Q: What is the target, and where is the site?

A: It is a DUF1905 domain-containing protein from Alphaproteobacteria, possibly one domain of a longer chain. The site spans several strands and their loops, mixing aromatic side chains with charged ones. All structures and binding effects here are computed, not measured.

Q: The target sequence is: MTGTYRFASTIWRYPGEAAWRFVTLPEPISREIQLFHPRRAGFGSVKVTAAIGGSEWRTSLFPDKKTGRYLLPIKADVRKKEHLEDGAELEVSLVVPCD

The starting design, a 94-residue minibinder, is: DEEEEETFTITYPNGAIARIEFDGDNVRVFVTDPNSSEEVKMTIFYEDGATIIEINLGGRTKRAVYDSELDQEEKFAAARAAAQYVIDYLEENQ

The predicted pose of the binder on its target:
Amino acid sequence: MTGTYRFASTIWRYPGEAAWRFVTLPEPISREIQLFHPRRAGFGSVKVTAAIGGSEWRTSLFPDKKTGRYLLPIKADVRKKEHLEDGAELEVSLVVPCD
Amino acid sequence: DEEEEETFTITYPNGAIARIEFDGDNVRVFVTDPNSSEEVKMTIFYEDGATIIEINLGGRTKRAVYDSELDQEEKFAAARAAAQYVIDYLEENQ
Repeated sequence: MTGTYRFASTIWRYPGEAAWRFVTLPEPISREIQLFHPRRAGFGSVKVTAAIGGSEWRTSLFPDKKTGRYLLPIKADVRKKEHLEDGAELEVSLVVPCD
Repeated sequence: DEEEEETFTITYPNGAIARIEFDGDNVRVFVTDPNSSEEVKMTIFYEDGATIIEINLGGRTKRAVYDSELDQEEKFAAARAAAQYVIDYLEENQ
């Protein structure tokens, strides 16, 4: 069953010198994905196609057990193209393919 | 050799520690847990169109495979997920 999810969340920078950015999925969205999309890769990751603004790319959601929510990595190319600033609220669309 | 390594340390509430070292395109992860005498080593590397995570655990090697070349953000997120898996395993087998 293919799942489509839309939500708003904040882009944030991982602390340190790396330029890595993530979006943390809202808890309800994370819970629905956990429940309805049991296929996992690696150590609990879920393959998705993500879209922000006019950008669309393939990546994975990675679990963060501390929060019970998924992290979505945001590529540097997408950040530049969409002019995403740290702390900005973004509307994110995800497509989770069928098992 | 002269290539800069970047190291990240994650401390867990139970006292476990994951050290994540980036060395170019390779990632090494070292997990220690206060309830275990063993340091668990993991490596993340790219091979033949796939990113491989290998874990040496209890004298055995476990593998996870991603069907693409992960970028640095993805490799870090994967390393964190793998470290949590190891910590959960060590605590469940106490």

How do they meet?

A: The binder's helix lies across target W20, F22 and F62 and forms salt bridges with target D64, K65 and R79. Its strands reach target W20 on one side and F43 on the other.

Q: Trial 1 is F22S+E74D+Y85R. How does it fare?

A: It is predicted to bind far worse, and no reliable pose emerges. In the baseline, binder F22 rests on target W20, Y85 rests on target F43, and E74 hydrogen-bonds to target T59. Removing two rings and shortening the acid could disturb all three contacts, but the blame cannot be divided.

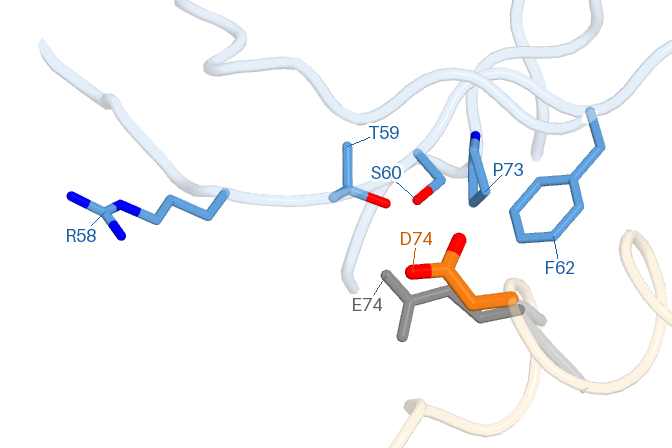
E74D, overlaid on the baseline pose, near target T59, F62 and P73, with the old side chain gray, the new one orange and target residues blue. Dashes in these pictures mark polar contacts in a single prediction; the discussion ignores those that don't recur across predictions.

Q: What about trial 2, E6N, in the first strand?

A: It is predicted to be neutral. Binder E6 only grazes target E17 and A18, and asparagine makes no lasting contact, so little seems to be at stake. The baseline stays.

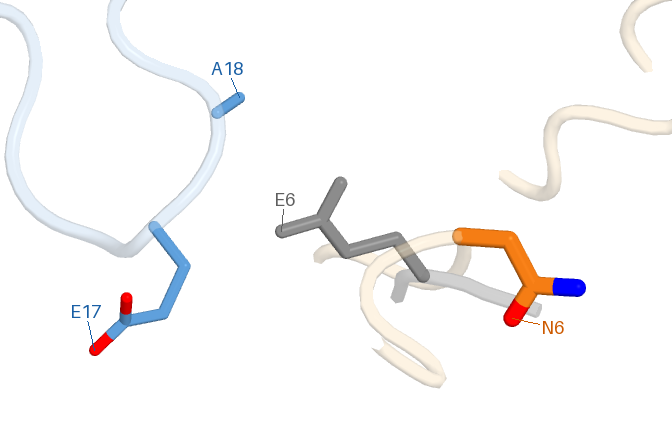
E6N beside target E17 and A18.

Q: Trial 3 changes the helix with E74Q+F76Y+A77T.

A: The calculation strongly disfavors it and yields no trustworthy pose. Besides E74's hydrogen bond, the baseline has binder F76 against target Y14, W20 and F22, and A77 against target F62. Adding hydroxyls among those rings may be costly, though no mutation is isolated here.

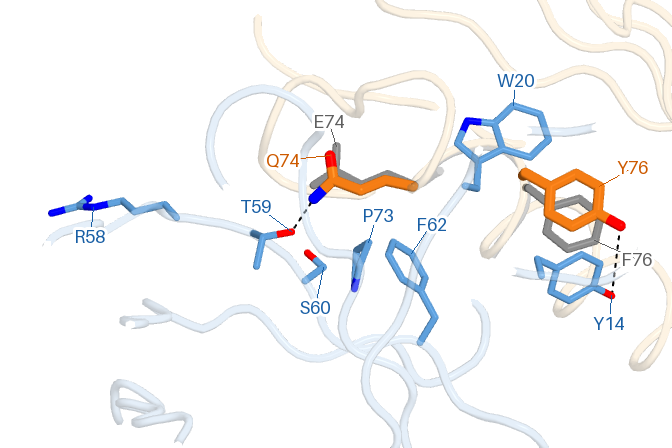
E74Q and F76Y with target Y14, W20, T59 and F62.

Q: And trial 4, L70F, in the loop before the helix?

A: This one is predicted to bind better and becomes the baseline. Leucine had no steady partner, whereas phenylalanine lies against target F62, plausibly because a broad ring suits that aromatic surface. Binder Y66 also shifts, leaving target F62 to touch A41 and hydrogen-bond to the G42 backbone.

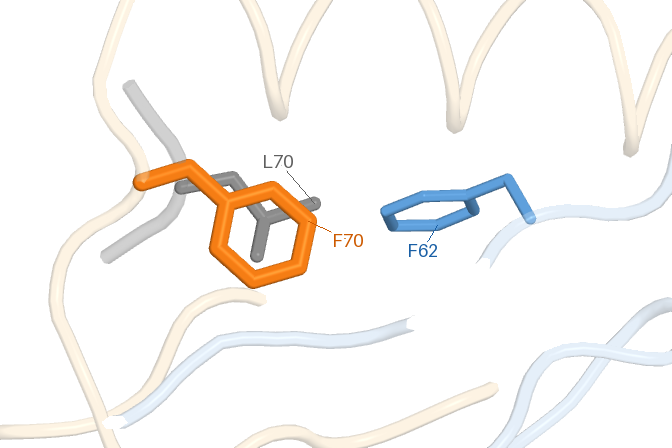
L70F beside target F62.

Q: Trial 5 takes E74Q alone. What happens?

A: It is inferior by the score and is dropped. Glutamine keeps both the hydrogen bond to target T59 and the contact with P73, so the contacts do not explain the decline. Glutamate's negative charge may matter, with target R58 nearby.

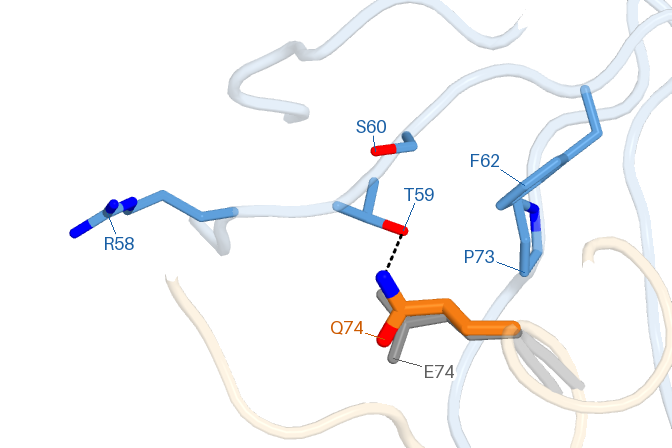
E74Q among target R58, T59, F62 and P73.

Q: How does I53F, in the fifth strand, do in trial 6?

A: It is predicted to bind worse. Both side chains touch target F43, so the ring gains no new partner, and binder E73 loses its packing against target R21. The branched isoleucine may simply fit this space more easily, and it stays.

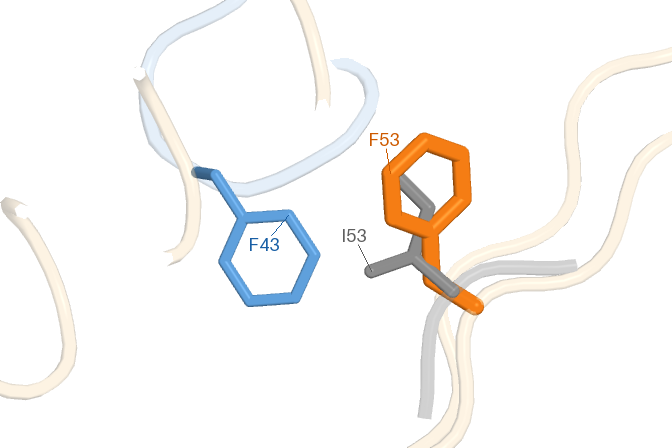
I53F beside target F43.

Q: Trial 7 combines F8I+E74L+A82P.

A: The set is predicted to be severely damaging, with no dependable pose. Binder F8 had covered target A18 and W20. Leucine cannot make E74's hydrogen bond to target T59, and proline at 82 probably distorts the helix. Any of these could contribute.

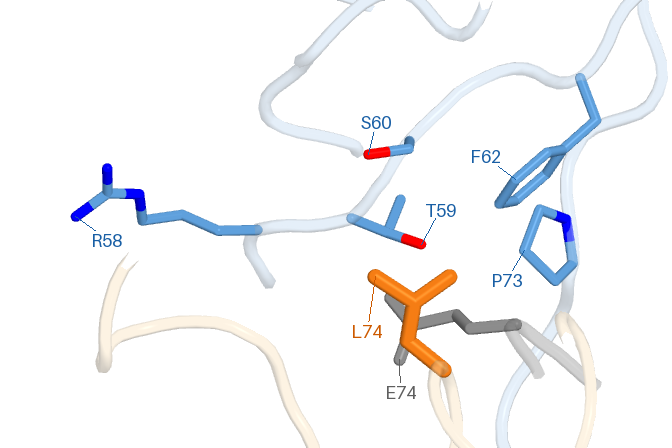
E74L near target T59, F62 and P73.

Q: What comes of K62F+E73Y+E74T in trial 8?

A: It is predicted to be highly deleterious, and the binder finds no convincing placement. In the baseline, binder K62 leans on target F43, while E73 touches target W20, R21, F22 and P73 and hydrogen-bonds to the R21 backbone. Replacing it together with E74 removes two neighboring acids, a possible but unproven cause.

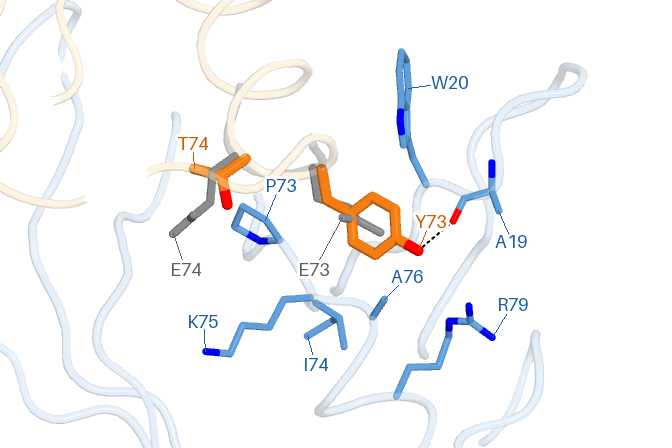
E73Y and E74T near target W20, P73, K75 and R79.

Q: Trial 9 is F70H+E73N+A81D.

A: It is far inferior by the score, and its pose is too uncertain to read. Histidine makes the ring facing target F62 more polar, and asparagine shortens the well-connected binder E73. Aspartate at 81 puts a charge close to target F43, F62 and P63, which is likely unwelcome, though its share is unknown.

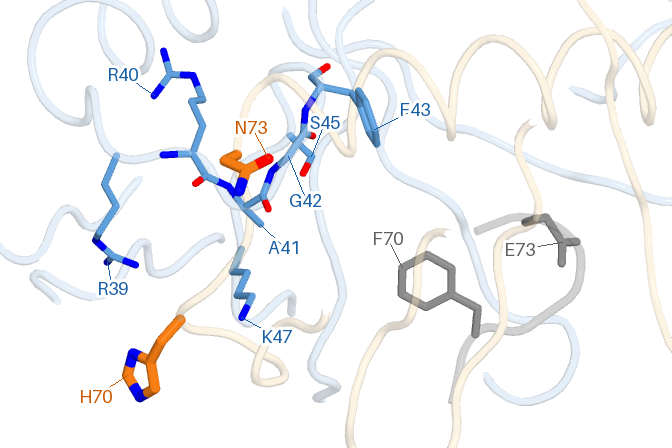
E73N and F70H, overlaid on the baseline pose, with target R39, R40, F43 and K47.

Q: Trial 10 tries I10F in the first strand.

A: It is predicted to be tolerated, without a gain, so the baseline is unchanged. The ring settles against target Y14, which isoleucine hardly reached. Meanwhile binder F8 leaves target A18 and binder D71 leaves target K75, perhaps canceling the benefit.

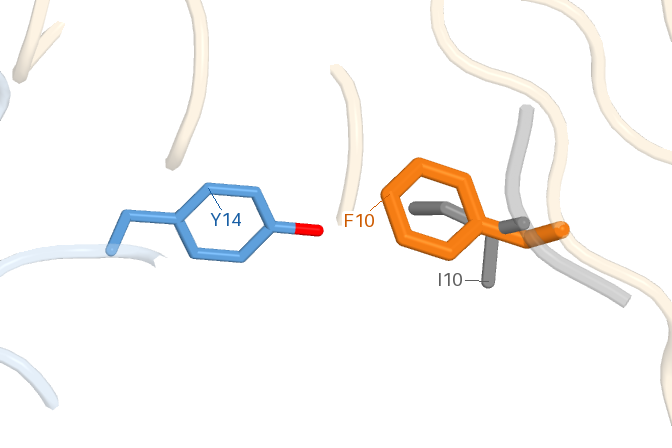
I10F beside target Y14.

Q: And K62F by itself, in the sixth strand, for trial 11?

A: The calculation disfavors it. Binder K62 lay against target F43, presumably through its flexible hydrocarbon stem, while the rigid ring holds no steady contact. Binder D71 also loses target K75. Lysine is kept, since a nearby aromatic partner does not guarantee that a ring can reach it.

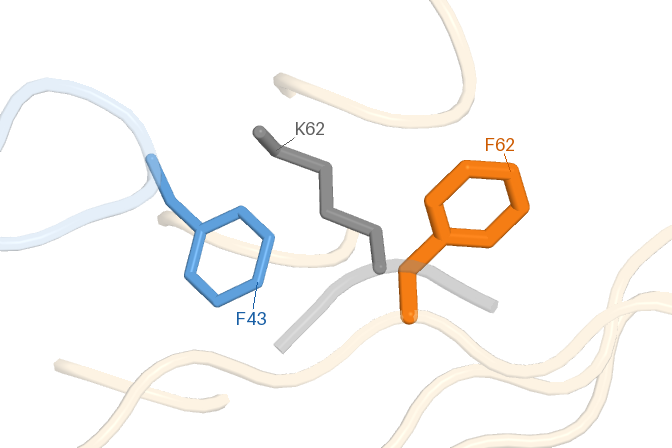
K62F near target F43.

Q: Trial 12 puts Q84G in the helix.

A: It is predicted to be beneficial and is carried forward. Glutamine pressed against target K65, which glycine scarcely touches. Now binder Y12 meets target K65 and K66, and T11 makes a backbone hydrogen bond to K66, although binder E73 loses target R21 and D71 loses target K75. Glycine usually destabilizes helices, but here removing the side chain may let the target loop approach the first strand.

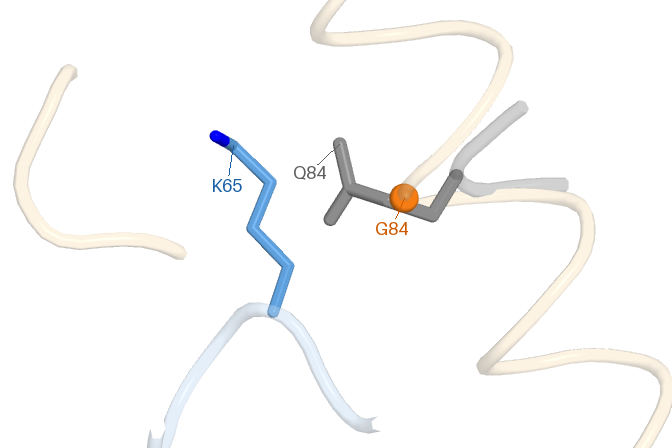
Q84G beside target K65.

Q: What does A77I, also in the helix, do in trial 13?

A: It is predicted to bind much worse and is discarded. Alanine touched only target F62, while isoleucine reaches target F22, F62, L71 and P73. More contacts need not mean a better fit: the branched side chain probably crowds a spot where the helix sits close.

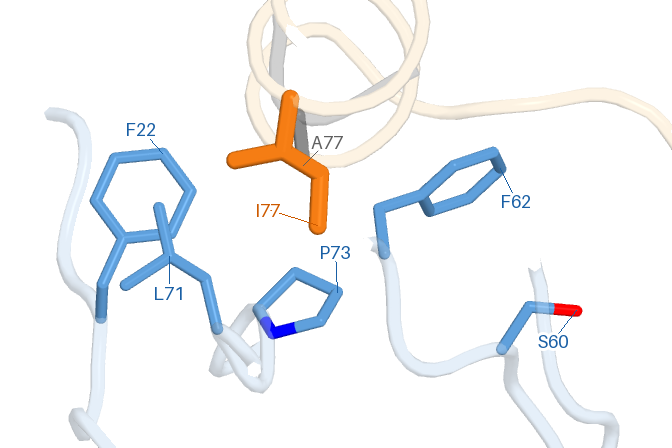
A77I among target F22, F62, L71 and P73.

Q: Trial 14 is E5A, in the first strand.

A: The mutation is predicted to be neutral and is not adopted. Neither side chain holds a steady contact with the target, which fits the lack of effect.

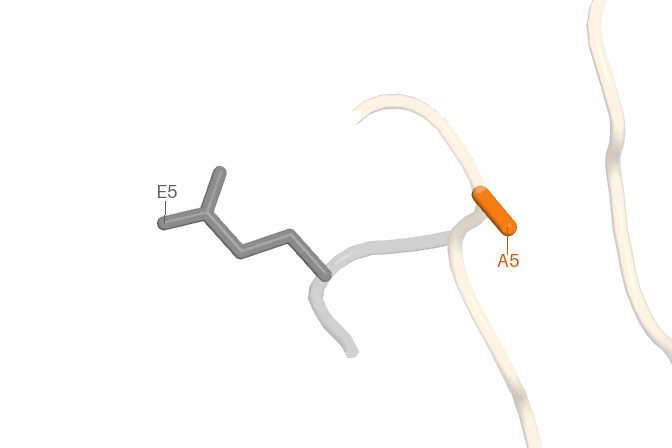
E5A, with the old binder overlaid on the new pose and no target residue close enough to draw.

Q: How about E6Y+T43R+R80I in trial 15?

A: The calculation favors this set, and it becomes the baseline. Binder Y6 lies against target E17, A18 and W20, where glutamate had no steady contact. Binder I80 trades arginine's salt bridge with target D64 for packing on D64 and L71. Position 43, in the fourth strand, has no lasting target contact either way, and binder A82 loosens from target F43. Added nonpolar contact is a plausible explanation, but no single mutation can be credited.

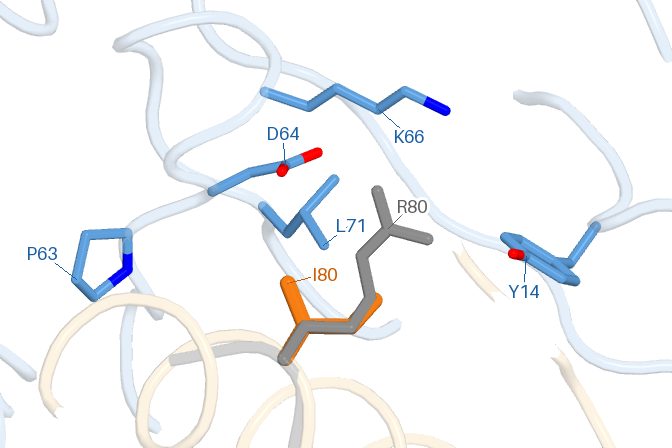
R80I with target Y14, D64 and L71.

Q: Trial 16 is A82V, in the helix.

A: It is predicted to be tolerated, with no clear advantage, so alanine stays. Valine makes firmer contact with target F43, and other small contacts appear, but binder E91 loses its salt bridge to target K65. These changes may offset one another.

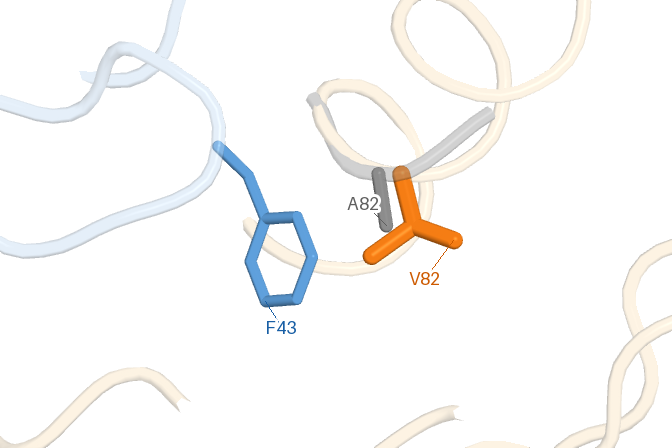
A82V beside target F43.

Q: Which design is best overall?

A: The one from trial 15, carrying E6Y+T43R+L70F+R80I+Q84G. It is predicted to bind far better than the start, with a confidently modelled interface.

Its sequence is: DEEEEYTFTITYPNGAIARIEFDGDNVRVFVTDPNSSEEVKMRIFYEDGATIIEINLGGRTKRAVYDSEFDQEEKFAAAIAAAGYVIDYLEENQ

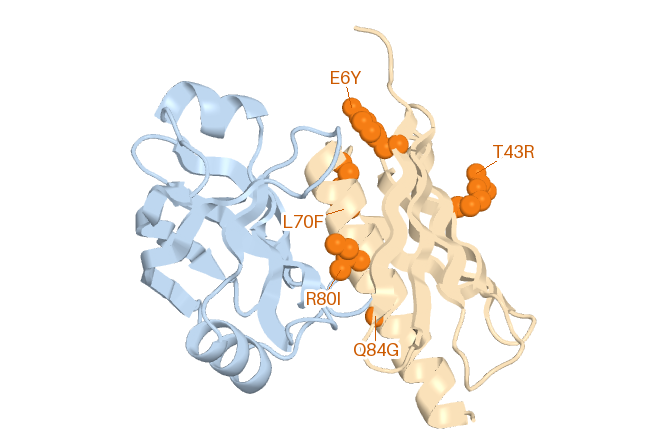
The whole final complex, with the target pale blue, the binder pale orange and side chains that differ from the start as orange spheres.

Q: So what does this target want from a binder?

A: The predictions favor nonpolar cover for its exposed rings. Binder Y6, F8, F22 and F76 gather around target W20, while I53, I55, A64 and Y85 meet target F43. Target F62 takes a phenylalanine at binder 70, alongside alanines at 77, 78 and 81. Tyrosine at 6 and isoleucine at 80 are supported only as part of a group.

Among polar contacts, the modelled interface has binder E74 bonding to target T59, Y66 to target G42 and S45, and D88 and E91 pairing with target K65. Position 74 prefers glutamate over glutamine, and glycine at 84 appears to leave room for binder T11 and Y12 to reach the target's K65 and K66 loop.

The predictions argue against isoleucine's bulk at 77 and phenylalanine at 53 or 62, and they show little return from enlarging 10 or 82. Changing several established contacts at once also warrants caution, since the combinations altering E73 or E74 all lose a reliable pose.